Designing a nanobody against SEC22-like protein B

The target was the vesicle trafficking protein SEC22-like protein B: MLLLTMIARVADGLPLAASIQEDEQAFRDLQKYQSQAKQLFRKLNEQSPTRCTLEADTMSFHYIIEQGVCYLVLSEANFPKKLAFAFLEDLHSEFDEHRLFYFGYFSPPSVLHF

The starting nanobody, numbered sequentially rather than by an antibody scheme: DVQLVESGGGLVQAGGSLGLSCAASGTILSILSAGWYRQAPGKQREMVATSYLSGITNYADSAKGRFTISRDNAKNTVYLQMNSLKPEDTAVYYCNYLLFTRTEGLGNYWGQGTQVTVSS

Here is the predicted structure of the unmutated complex.
Amino acid sequence: MLLLTMIARVADGLPLAASIQEDEQAFRDLQKYQSQAKQLFRKLNEQSPTRCTLEADTMSFHYIIEQGVCYLVLSEANFPKKLAFAFLEDLHSEFDEHRLFYFGYFSPPSVLHF
Amino acid sequence: DVQLVESGGGLVQAGGSLGLSCAASGTILSILSAGWYRQAPGKQREMVATSYLSGITNYADSAKGRFTISRDNAKNTVYLQMNSLKPEDTAVYYCNYLLFTRTEGLGNYWGQGTQVTVSS
């Protein structure tokens, strides 16, 4: 299943949105994976791949970059890769539709739900 | 705010059928995924079925061929039709939504759960 969803601005790595599975205390490592994702966002640049899968223990990060925004999910390693990327395309489309809501105010990180 | 209203749980005999529904309300801009999870006593919560915006569905192996997830986007409602029920399907069933909202942005929301009991 998908355990973590994050959206970040590529230019500075600023997290724009996040959602985590609330009830899984069995995933104590979720803080670790959030930190790894934030570090990844800080390393992204114009030369970064626009679609990528990164293995992290028994989990996988999948991300896409569209128009200066990174859309990332953490999944279990056995989660279908095609489904993960289909979800990321949907996430991009829906976020972009409401982009002025989040960027038009230059909304502070307070709309990020970590 | 987002509120989830689950219904359709109860007691059913083995081999029977039961339909669950979960309506989401609030300042919802879009639904990225909607699904059902269950938790039996002493076990971890497990995914049963998830429906994604693209129309793709993902089922747990224990649910394939017996359970059908569907949704009505106009009503912001997800359904789980459960057929050929077995005693091992006894659990609390939770609906789950991943949403964009006007007030909270991207959020993951859970229902309070509905009990499903399958007697032999």

All structures and outcomes here are model predictions, not experimental results.

Per the model, I56M/G105E/L106W probably impaired recognition of the target. In CDR3, W106 kept the leucine's contacts with target strand residues T5 and A17 to S19 and added I7 and L91, while E105 only grazed target Y102. In CDR2, M56 also reached target K82, but binder N108 lost its backbone hydrogen bond to target S19. Broader contact did not help, and the starting design remained the parent, the best design so far.

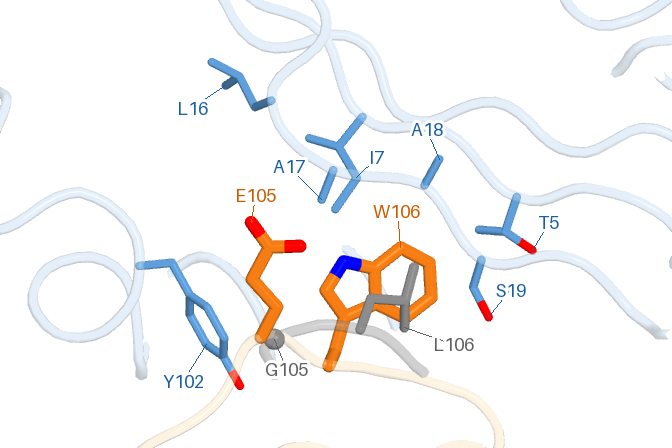
L106W and G105E near target T5, I7, A17 to S19 and Y102, with old side chains gray, new ones orange and target residues blue. Throughout, dashed lines are the polar contacts of just the one model drawn; some don't hold up in repeat predictions, and the text doesn't count them.

L98R, in CDR3, was flagged as probably far looser than the parent. Like the leucine, the arginine lay against target F87, and it added a hydrogen bond to the backbone of L2. Burying a charge among hydrophobic residues may have cost more than that bond repaid.

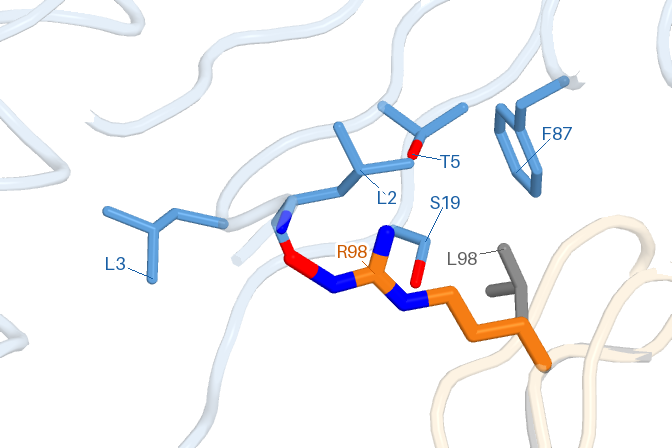
L98R near target L2 and F87.

Under I56D, predicted binding was better, and this mutant became the parent. The aspartate still touched target L83, while binder L32 gained contact with target F87 and binder Y52 with F79. The charge found no evident partner, so these small shifts only partly explain the gain.

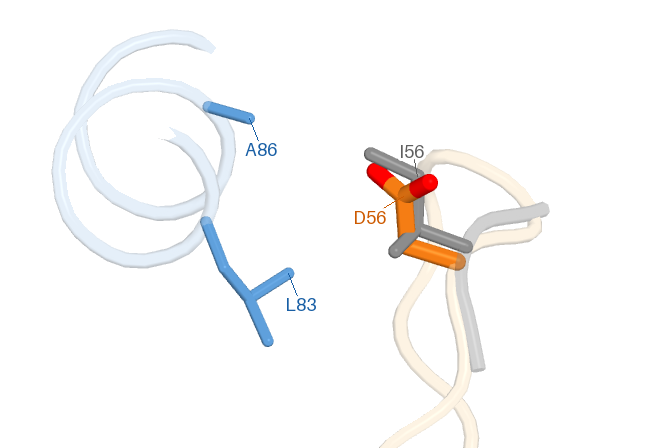
I56D beside target L83 and A86.

In the model, L29M/S30A/F100Y probably impaired recognition severely. The mutant could not be placed reliably on the target. In the parent's CDR1, L29 had rested on target H98 and F101, and S30 had hydrogen-bonded to E94. In CDR3, F100 had sat among target I7, L91, E94, F95 and Y102. No single edit could be blamed.

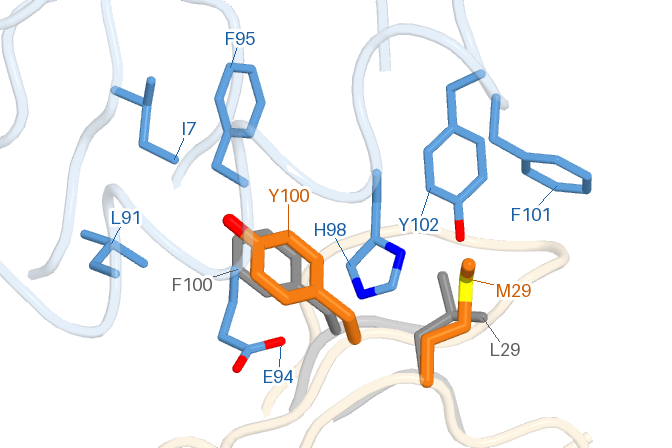
F100Y and L29M near target E94, F95, H98, F101 and Y102.

F100Y/N108S came out as probably looser than the parent. Binder Y100 merely brushed target F95, perhaps because its hydroxyl suited that largely hydrophobic site poorly. Binder S108 kept the backbone hydrogen bond to target S19 but lost the asparagine's side-chain bond.

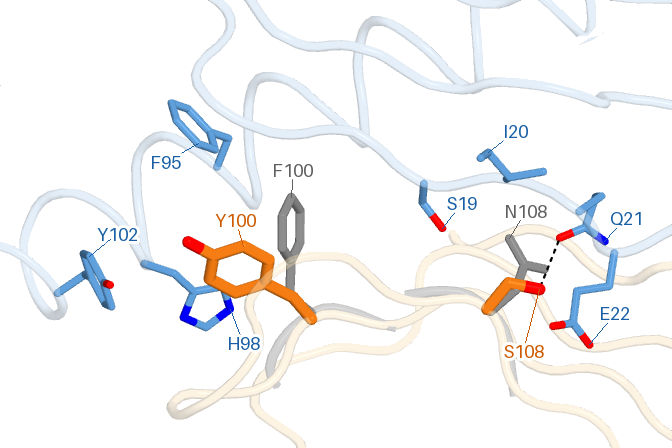
F100Y and N108S near target S19, F95 and Y102.

Under S30L/N58G, predicted binding was far worse. No dependable pose emerged. Leucine could not supply the serine's hydrogen bond to target E94, and N58, in CDR2, had only skimmed target F79 and L83. Bulk at 30 or a more flexible backbone at 58 might have been responsible.

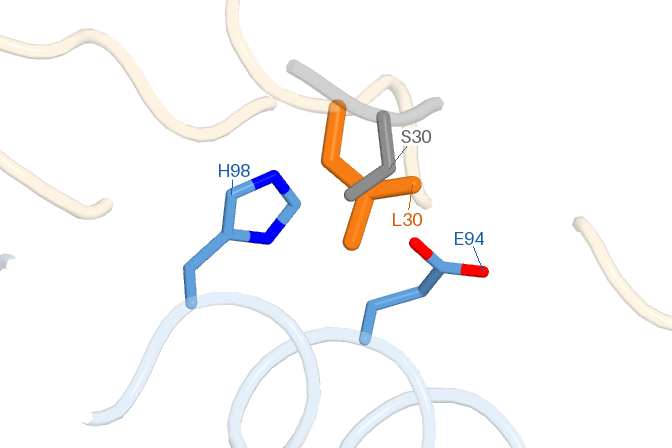
S30L near target E94 and H98.

Per the model, F100L/L106F probably weakened recognition. Binder L100 touched target E94, F95 and L100 but gave up I7, L91 and Y102. Binder F106 spread onto target I7 and F95, yet moving the ring from one CDR3 position to another apparently did not compensate.

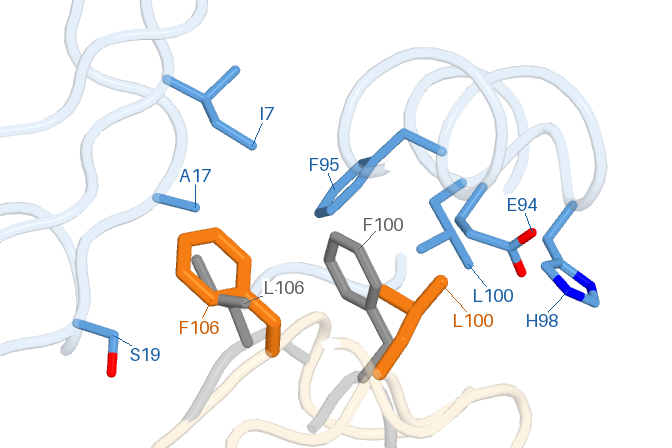
L106F and F100L near target I7, A17, S19, E94 and F95.

F100L/N108Y was flagged as probably looser than the parent. Binder L100 gave up the same contacts. Binder Y108 lay along target S19, I20 and Q21 and kept its backbone hydrogen bond, but again the side-chain bond to S19 disappeared.

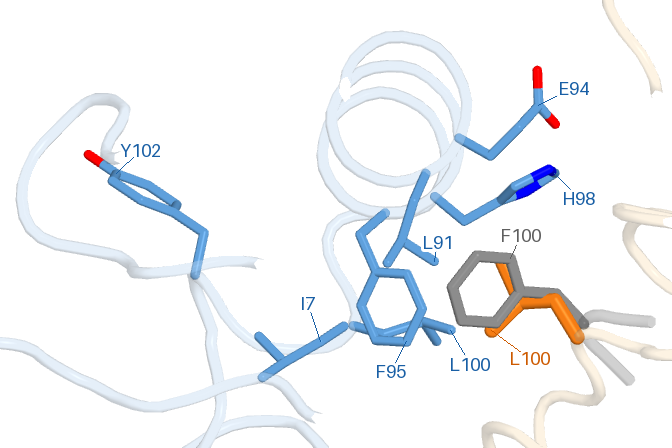
F100L near target L91, E94, F95 and Y102.

Under Y52M/N96L/F100I, computed binding was far worse. In CDR2, M52 kept the tyrosine's contacts with target F79 and F87 but lost L83. In CDR3, I100 held only target E94 and F95, while L96 pressed closer to Q21. Removing both aromatic rings plausibly thinned the packing against the target's helical surface.

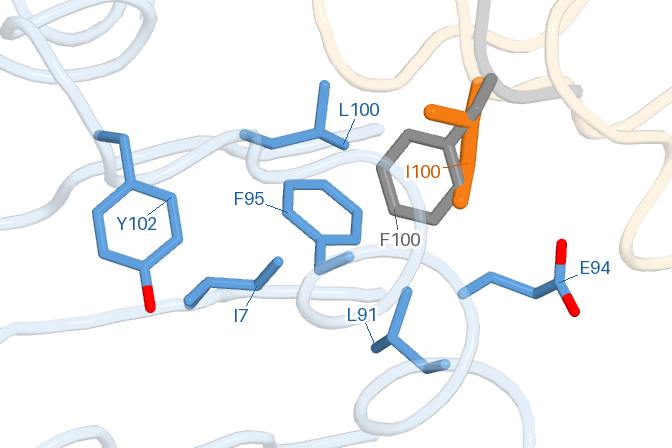
F100I near target I7, L91, E94 and F95.

By the model's account, S30G/D56E/L98V probably damaged recognition badly. Binder G30 lost the hydrogen bond to target E94, and the shorter V98 no longer reached target F87. Binder E56 still touched target L83, which pointed suspicion toward the other edits.

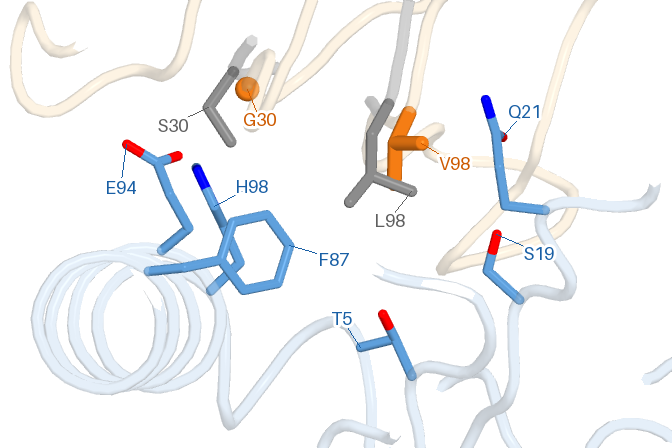
L98V and S30G near target S19, F87 and E94.

D56I/L98K/F100Y registered as probably far looser than the parent. Its position on the target was uncertain, so new contacts could not be read. It undid the helpful aspartate, again put a charge where the leucine had met target F87, and repeated the tyrosine seen in earlier losses.

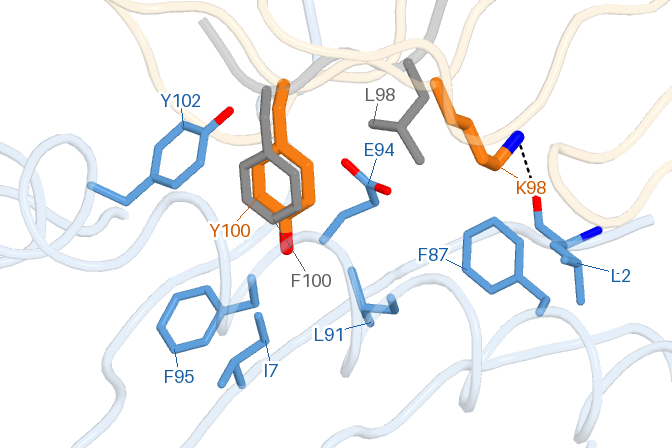
F100Y and L98K near target F87, L91, F95 and Y102.

Under Y52Q, predicted binding was far worse. Glutamine hydrogen-bonded to the backbone of target L83 and still touched F87, but lost the packing on F79 and L83. As a lone edit, it suggested that this hydrophobic patch valued a broad ring over an extra polar bond.

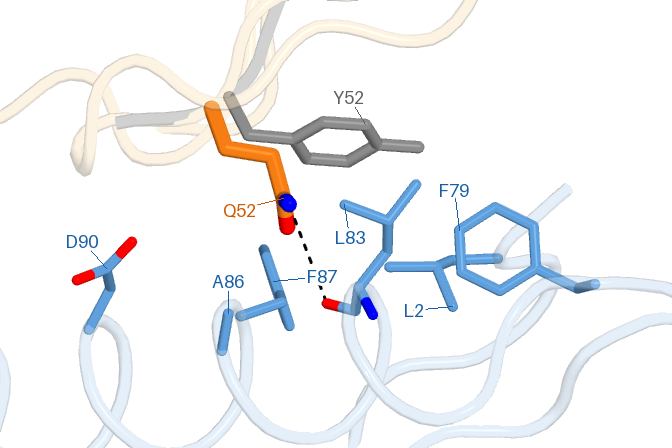
Y52Q near target F79, L83 and F87.

Per the model, N108D probably impaired recognition severely. The complex had no trustworthy arrangement. The parent's asparagine had bonded to target S19 through both backbone and side chain. Aspartate is similar in shape, but lacks the amide donor and brings a negative charge close to target E22, either of which could matter.

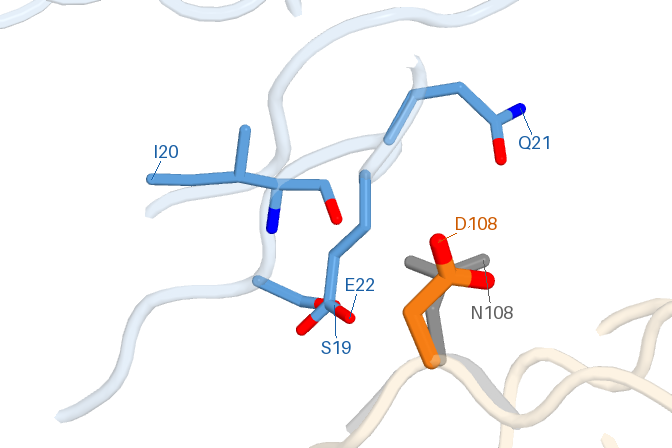
N108D laid onto the parent's pose, near target S19 to E22.

R102P/G105P was flagged as probably tighter than the parent, and replaced it. Binder P102 kept the arginine's contact with target F101. Where glycine had hardly met the target, P105 nestled against A17, F95 and Y102. Binder T101 gained a backbone hydrogen bond to target Y102, and target I7 traded binder F100 for L106. The prolines may have stiffened CDR3 in a useful shape, though neither was tested alone.

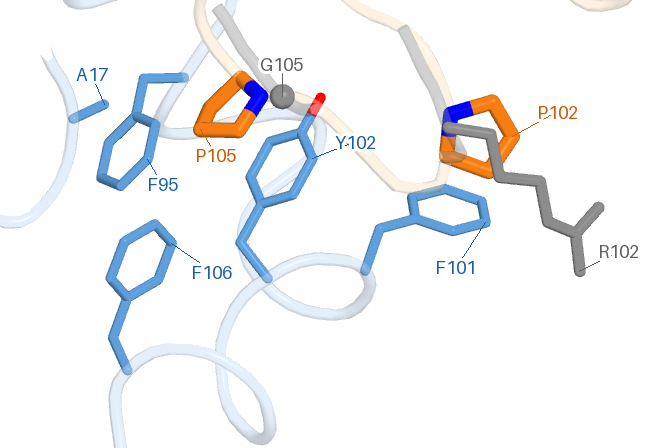
G105P and R102P near target A17, F95, F101 and Y102.

Under T101I, predicted binding was essentially unaffected, and the parent stayed. This CDR3 position held target Y102 through its backbone, which isoleucine did as well as threonine.

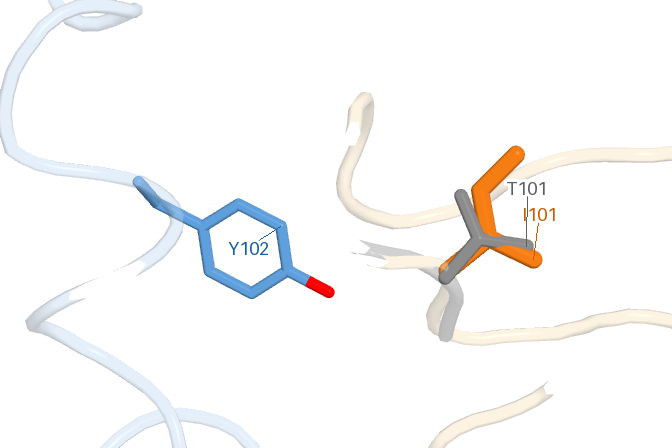
T101I beside target Y102.

In the model, Y52G/L53F/F100L probably impaired recognition. Binder G52 had no lasting contact where the tyrosine had covered target L2, L83 and F87, and binder L100 kept only target E94. In CDR2, F53 simply took over the leucine's place on target D90 and E94.

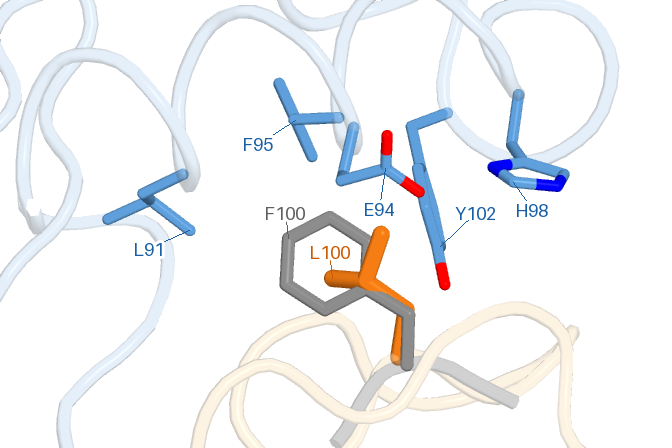
F100L near target L91, E94, F95 and Y102.

L53K/F100L/T103S emerged as probably tighter than the parent and became the new one. Binder K53 still lay on target D90 and E94 but added a salt bridge to E94, a natural match for this acidic stretch of helix. Binder L100 touched target E94 and Y102, losing L91 and F95, while S103, in CDR3, stayed peripheral. Since F100L had previously accompanied only losses, the lysine seemed the likeliest contributor, though it was not isolated.

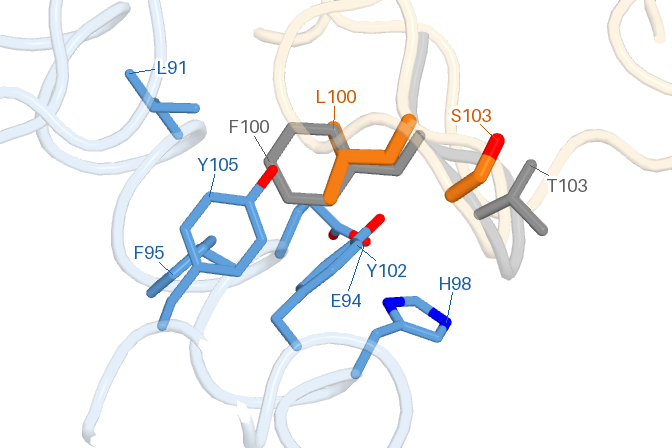
F100L and T103S near target E94, F95, Y102 and Y105.

Under S30A/N58L/E104N, predicted binding was about the same, so these edits were not kept. Binder A30 lost the hydrogen bond to target E94, and N104, in CDR3, lost a backbone bond to target Y102. Binder L58 settled onto target F79 and P105 reached target I7, perhaps offsetting those losses.

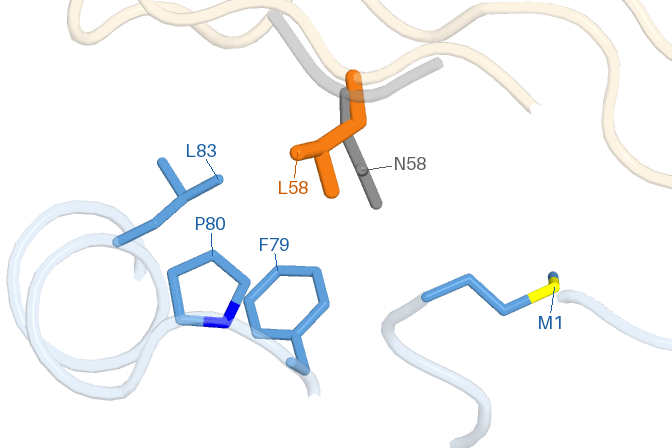
N58L near target M1, F79 and L83.

The best design overall carried L53K/I56D/F100L/R102P/T103S/G105P and was predicted to bind far better than the start, with a confidently modelled interface: DVQLVESGGGLVQAGGSLGLSCAASGTILSILSAGWYRQAPGKQREMVATSYKSGDTNYADSAKGRFTISRDNAKNTVYLQMNSLKPEDTAVYYCNYLLLTPSEPLGNYWGQGTQVTVSS

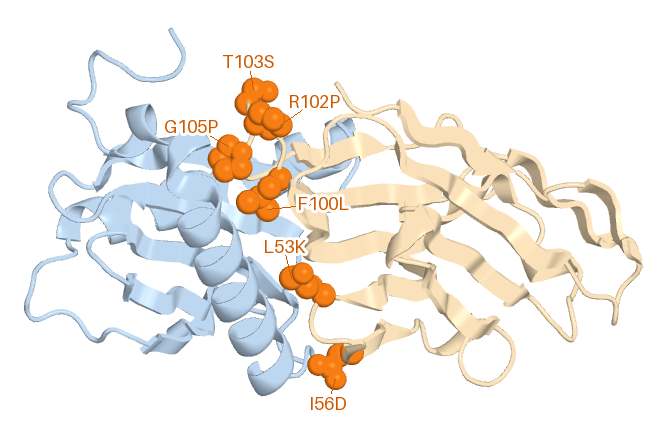
The final complex, target pale blue and binder pale orange, with side chains that differ from the start as orange spheres.

For this target, the predictions favor hydrophobic cover of the helical surface: tyrosine at binder 52 over target F79, L83 and F87, and leucine at 98 against F87. They favor aspartate over isoleucine at 56, and probably lysine at 53 facing target D90 and E94. Binder 30 appears to suit a small residue, serine or alanine.

Along CDR3, the predictions favor prolines together at 102 and 105, leucine at 106 on the target's strands, and asparagine at 108 bonding near target S19. Binder 100 accepted phenylalanine or, alongside K53 and S103, leucine, while 101 tolerated isoleucine. The models argue against positive charge at 98, aspartate at 108 and loss of the ring at 52. Tyrosine at 100 and aromatics at 106 also appeared only in weaker predicted binders, though always with other edits.